A binder for this hemerythrin family protein from a Rhodocyclaceae bacterium has to cover a helical surface where greasy and aromatic side chains lie among charged ones. It must bury the former without stranding the latter, which give up water at a cost. Every structure and effect on binding described here is computed; none is measured.

The target sequence: MPKPIRWNDSMLTGIEEIDRQHRVLVSTLNEVIAHLPDGASDELAERITRDLLSYTLYHFDAEQGLMHTFGYIDACGDDAARHLAQHQAFSERVEALRDQINRGEILDLTQVVRFLQKWLVGHIMNTDLRFGEFVRRERGGVGGSR

The starting binder, a 66-residue minibinder: SSSKDFEKVYEAIYKIIEEMEKNGEPITFESVRKEMVKFLEENGIPENPEIWDLVKMRLYAFRLQQ

A model of the two together, with the target as the first chain:
Amino acid sequence: MPKPIRWNDSMLTGIEEIDRQHRVLVSTLNEVIAHLPDGASDELAERITRDLLSYTLYHFDAEQGLMHTFGYIDACGDDAARHLAQHQAFSERVEALRDQINRGEILDLTQVVRFLQKWLVGHIMNTDLRFGEFVRRERGGVGGSR
Amino acid sequence: SSSKDFEKVYEAIYKIIEEMEKNGEPITFESVRKEMVKFLEENGIPENPEIWDLVKMRLYAFRLQQ
Repeated sequence: MPKPIRWNDSMLTGIEEIDRQHRVLVSTLNEVIAHLPDGASDELAERITRDLLSYTLYHFDAEQGLMHTFGYIDACGDDAARHLAQHQAFSERVEALRDQINRGEILDLTQVVRFLQKWLVGHIMNTDLRFGEFVRRERGGVGGSR
Repeated sequence: SSSKDFEKVYEAIYKIIEEMEKNGEPITFESVRKEMVKFLEENGIPENPEIWDLVKMRLYAFRLQQ
């Protein structure tokens, strides 16, 4: 089993909605890591994993809506395009995993959890923080209210 | 928190929301939280922030199915 994610302030984007959703994702993933039996799959573990995958897709939609609202796509086109491409690629993988679980195909849930953990930490630390920095600069009062 | 407590908590969230839906009750964070507090007290499970994160996740998944 992978080690739990240690939540800390360096993971905060400064966008309250995103930070709340990141906390839900991290906290839930850590609970699954702490309580999943080694090499075993059961109905509870599959159910909560399915909910976590669905919540990840919801989170991407919410984040992309905020990128549009704050004008990130127009202001930082290359960074925004890379961010959206990461969401698209991961959403395709998440949808495929969820479909496999729904078809009754038993996945190695340890590998699903490891995949989610690696992606989540990497995305927050390398991509979401860049969006958060943009929003802070736009809201820091230098350009006035927008 | 033990594996058995986590399992009990998650199943309780699922069951509470299902019963609220069946009874036509409003399903909100507050209504689920009230029922979860009763459950935690009855089972001797201490309240912690991770439980409320699980409630939020289940509610979002439930609303997506609507």

The binder docks through helices 1 and 3. Each variant is built on and compared with the reference, the best design so far. Changes always belong to the binder, and the residues they contact belong to the target.

We begin with R58K/Y60R, where Arg58 pairs with target Asp51 and Tyr60 lies against target Tyr55 and Tyr58. The predicted affinity roughly equals that of the reference. Lysine keeps the salt bridge and arginine keeps the aromatic neighbours, suggesting that position 60 needs no ring.

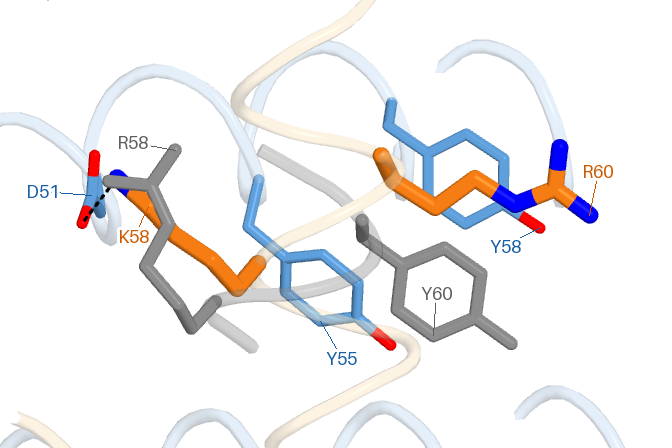
R58K/Y60R near target Asp51, Tyr55 and Tyr58, with old side chains gray, new ones orange and target residues blue. These views use one predicted model apiece and draw its polar contacts as dashes; a bond that most other predictions lack is treated as absent in the text.

P49V/L64G alters a proline without a steady partner and a leucine resting on target Ser54. This variant probably binds about equally well. Neither replacement holds a contact, so the leucine seems to contribute little.

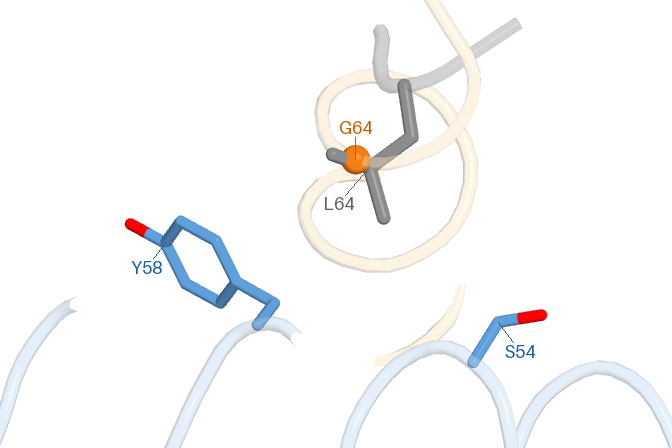
L64G near target Ser54 and Tyr58.

M57S/R58I replaces the methionine nestled among target Thr28, Asp51, Leu52 and Tyr55, along with the arginine paired with Asp51. The predicted consequence for complex formation is a loss. The binder finds no reliable placement; losing the central packing, the salt bridge or both could be responsible.

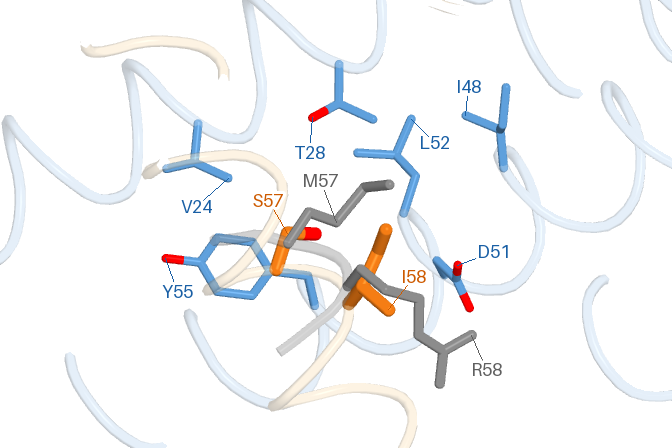
M57S/R58I near target Thr28, Asp51, Leu52 and Tyr55.

F6T/P49R/R58N changes the ring lying on target Glu31, His35 and Ile48, the free Pro49, and Arg58 again. The binder is expected to show a large loss in affinity. Its docking becomes uncertain, plausibly because both helices give up contacts at once.

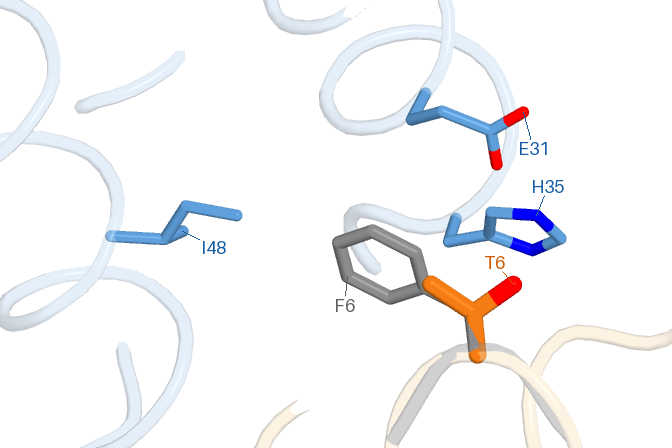
F6T, overlaid on the reference pose, near target Glu31, His35 and Ile48.

F6M/D53L combines that same ring with Asp53, which touches target Val24 and hydrogen-bonds to Ser27. Interaction with the target is predicted to be disfavoured. No trustworthy pose emerges, so the cause is unclear, but simply offering hydrophobic side chains appears insufficient.

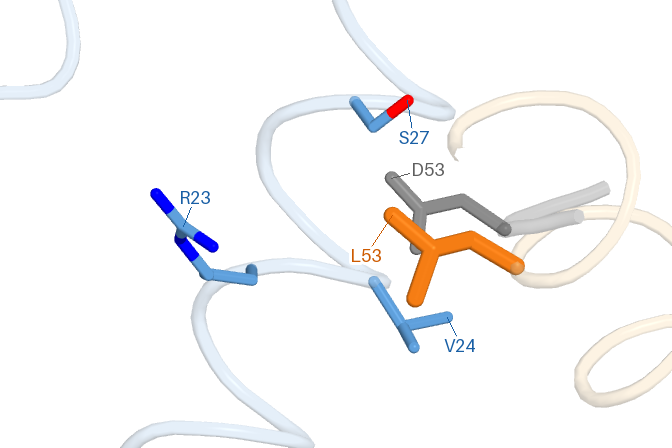
D53L near target Arg23, Val24 and Ser27.

Y10I/D53S revisits Asp53 and replaces a tyrosine that covers target Leu44, Arg47 and Ile48 while hydrogen-bonding to Asp51. The calculation finds essentially no change from the reference. Ile10 retains only Leu44, and Ser53 grazes the surface. Binder Tyr14 picks up a hydrogen bond to Asp51, perhaps compensating.

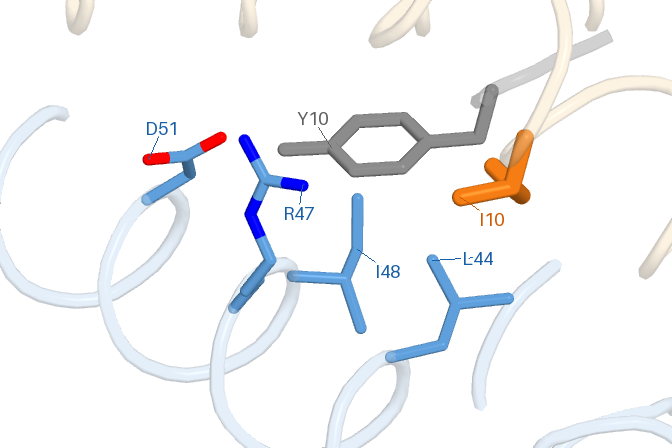
Y10I near target Leu44, Arg47, Ile48 and Asp51.

E7A/M57W changes the glutamate resting on target Leu44 and the central methionine. The predicted affinity trails that of the reference. With no dependable pose, we can only suspect that rigid tryptophan fits poorly where methionine flexes, or that Glu7 is missed.

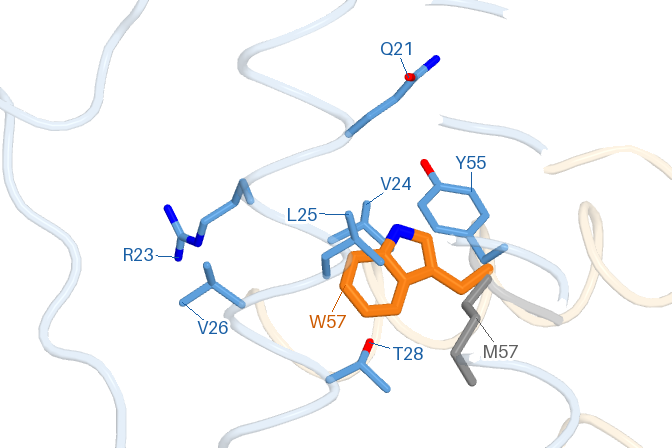
M57W, overlaid on the reference pose, near target Val24, Thr28 and Tyr55.

S3P/D53E/A61T affects Ser3, hydrogen-bonded to target His35, Asp53 beside Val24 and Ser27, and Ala61 against Asp51. This variant probably binds about as well as the reference. The pose shifts: Glu53 reaches target Arg20 and Tyr55, and Thr61 hydrogen-bonds to Asp51. Positions 3 and 6 lose their hold on His35, which may cancel those gains.

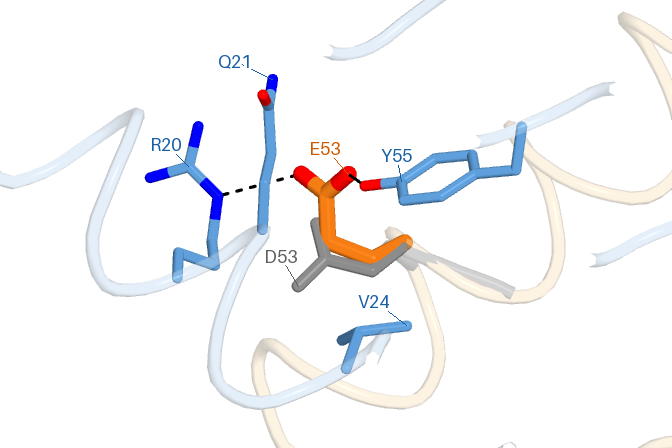
D53E near target Arg20, Val24 and Tyr55, with the old binder overlaid on the new pose.

E50R/K56Y replaces a glutamate close to the like-charged target Glu31 and a lysine touching Val24. The modelled effect on complex formation is negligible. Arg50 forms a salt bridge with Glu31, while Tyr56 only brushes the target. Exposed ion pairs often earn little because water competes for them.

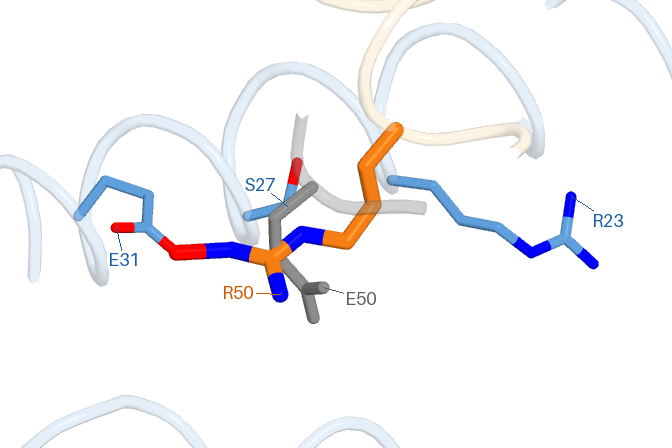
E50R near target Arg23, Ser27 and Glu31.

S1M/S3K changes the unengaged first residue and the serine bonded to target His35. The binder is expected to keep parity with the reference. Met1 finds no partner and Lys3 skims target Ala34, so the serine's hydrogen bond looks dispensable.

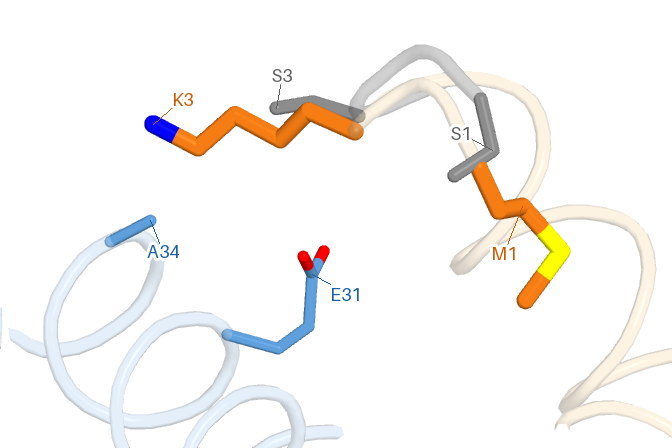
S1M/S3K near target Glu31 and Ala34, with the old binder overlaid on the new pose.

In S2M/L54Q, the original residues only graze target His35 and Thr28, respectively. Interaction is predicted to be largely unaffected. Met2 settles against His35 and Gln54 has no lasting contact; both positions seem peripheral.

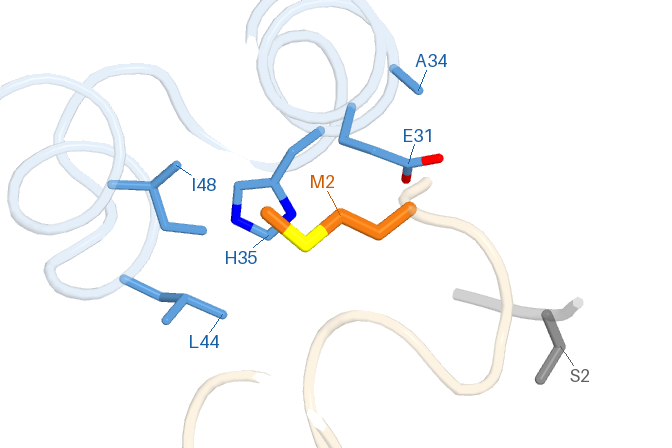
S2M near target Glu31 and His35, with the old binder overlaid on the new pose.

D53A/Y60M removes the aspartate beside target Val24 and Ser27 and the ring against target Tyr55 and Tyr58. The prediction is an improvement, and this becomes the reference. Ala53 makes light contact, while Met60 keeps both tyrosines. Alanine suits a helix and avoids a charge against valine, though either change could explain the gain.

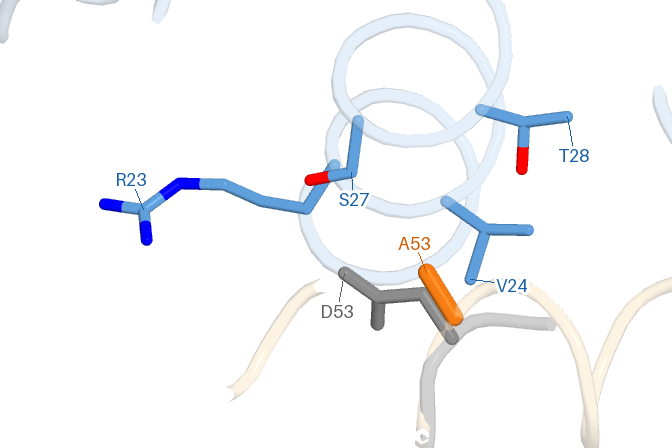
D53A near target Val24, Ser27 and Thr28.

Y14F/A61D changes the tyrosine lying on target Arg47 and the alanine against Asp51. The predicted affinity falls far below that of the reference. Phe14 preserves its contact, and binder Asp61 gains salt bridges to target Arg50 and Arg98, but it also presses against Asp51. Crowding these carboxylates together likely costs more than the bridges return, although the lost hydroxyl may contribute.

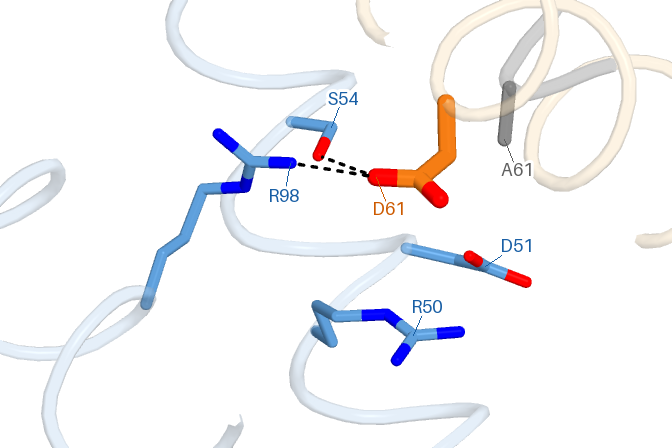
A61D near target Arg50, Asp51, Ser54 and Arg98.

S2Q/E7Y replaces the serine skimming target His35 and the glutamate on Leu44. This variant probably binds about equally well. Gln2 is unengaged, and Tyr7 spreads over His35, Leu44 and Ile48. The pose shifts, and binder Phe6 loses His35 and Tyr10 loses Leu44, so packing seems merely redistributed.

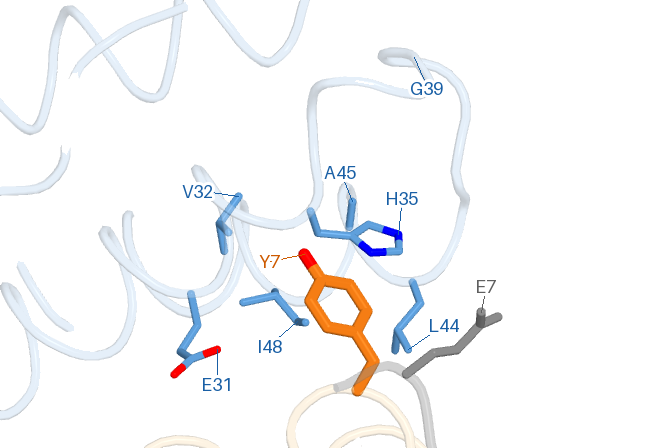
E7Y near target His35, Leu44 and Ile48.

E7D/K56F/M57A alters the contacts with target Leu44, Val24 and the central patch around Leu52. The predicted consequence is a large loss. No convincing complex forms. Alanine cannot fill methionine's space, a likely cause, though the other changes are not excluded.

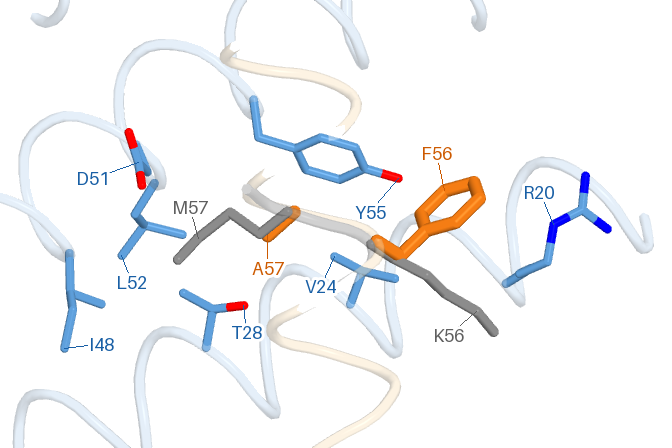
K56F/M57A near target Val24, Thr28, Leu52 and Tyr55.

E7K/L54M reverses the charge resting on target Leu44 and replaces the leucine at the edge of Thr28. The binder is expected to lose affinity. Lys7 keeps Leu44 and adds a salt bridge to target Asp42, Met54 is unengaged, and binder Ser3 loses a hydrogen bond to the His35 backbone. These contacts do not clearly explain the decline.

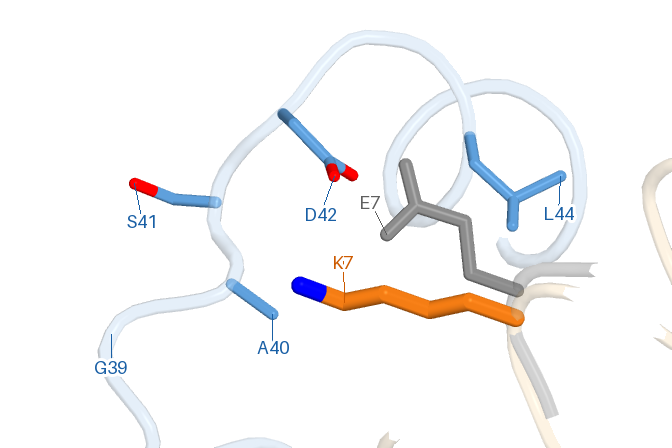
E7K near target Asp42 and Leu44.

K56E/L64Y changes the lysine on target Val24 and the leucine on Ser54. Interaction is predicted to be strongly favoured, making this the reference. Glu56 keeps Val24, pairs with target Arg20 and hydrogen-bonds to Tyr55. Tyr64 reaches target Leu57 and Tyr58 and hydrogen-bonds to Asp61. Complementary charge and broader packing probably both help, but their shares cannot be separated.

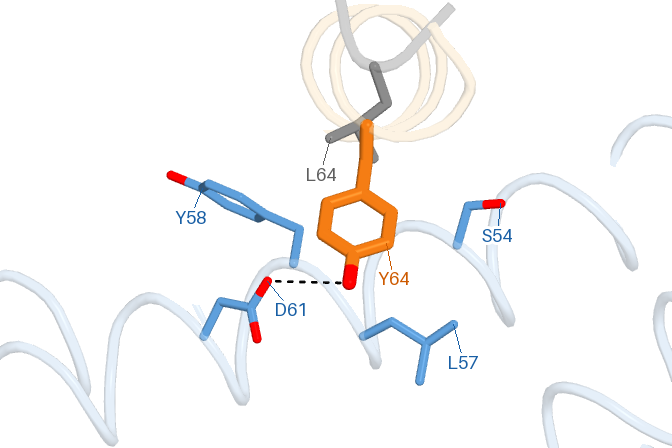
L64Y near target Ser54, Leu57, Tyr58 and Asp61.

F6L/R58Y/Q65E replaces the ring on target Glu31, His35, Leu36 and Ile48, the arginine paired with Asp51, and a glutamine hydrogen-bonded to Asp51 and Ser54. The calculation gives an improvement, and all three changes carry forward. Leu6 fits against His35, Leu44 and Ile48, and binder Tyr58 lies on Asp51 without a salt bridge. Glu65 pairs with target Arg50 and Arg98. It too is near Asp51, but a longer side chain near the helix end may accommodate this better than aspartate at position 61.

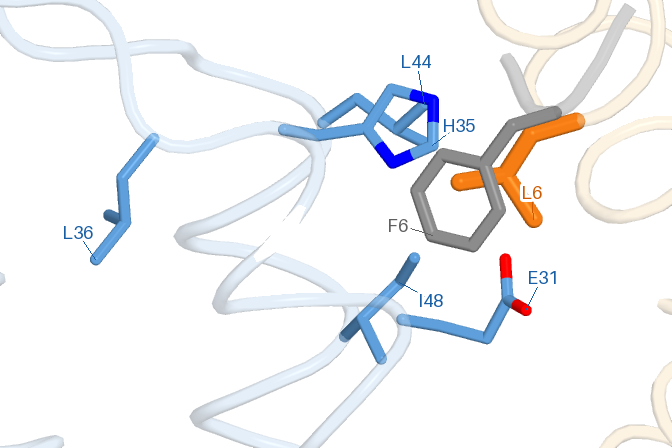
F6L near target His35, Leu44 and Ile48.

L6F/E11A/E56T changes the leucine on target His35, Leu44 and Ile48, and the glutamates paired with Arg47 and Arg20. The predicted affinity trails that of the reference. Phe6 trades Leu44 for Glu31, Ala11 disengages and Thr56 keeps only Val24. Binder Glu65 also loses target Arg50, so weaker pairing with the arginines is a plausible cause.

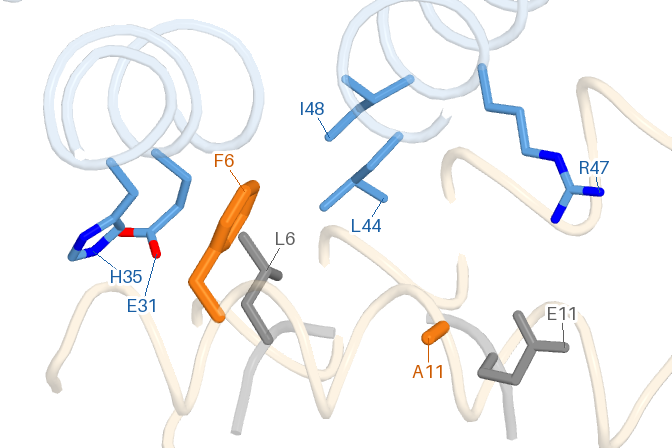
L6F/E11A near target Glu31, His35, Leu44, Arg47 and Ile48.

The best design therefore carries F6L/D53A/K56E/R58Y/Y60M/L64Y/Q65E. It docks confidently and is predicted to bind far better than the starting binder.

Its sequence: SSSKDLEKVYEAIYKIIEEMEKNGEPITFESVRKEMVKFLEENGIPENPEIWALVEMYLMAFRYEQ

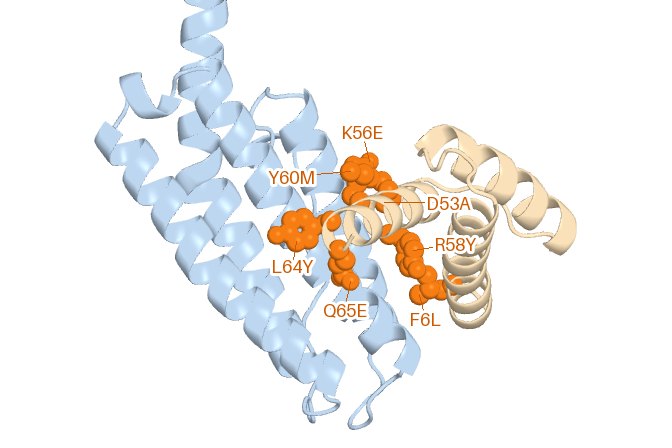
The final complex, with the target pale blue, the binder pale orange and changed side chains as orange spheres.

The predictions favor a hydrophobic core edged with matched charges. On helix 3, keep Met57 against target Val24, Thr28, Leu52 and Tyr55: every variant replacing it fares worse, although none changes it alone. Surround it with small residues at binder positions 53 and 61, methionine at 60, and tyrosine at 64 to reach target Leu57 and Tyr58. Position 58 can meet target Asp51 with either a positive charge or a ring. On helix 1, Leu6 and Tyr10 cover target Leu44 and Ile48, though isoleucine is tolerated at 10.

Around this core, the predictions favor glutamate at binder position 56 for target Arg20, at 65 for Arg50 and Arg98, and, less certainly, at 11 for Arg47. They argue against a carboxylate at binder position 61, tight against target Asp51, and against assuming that any added salt bridge or larger side chain will help.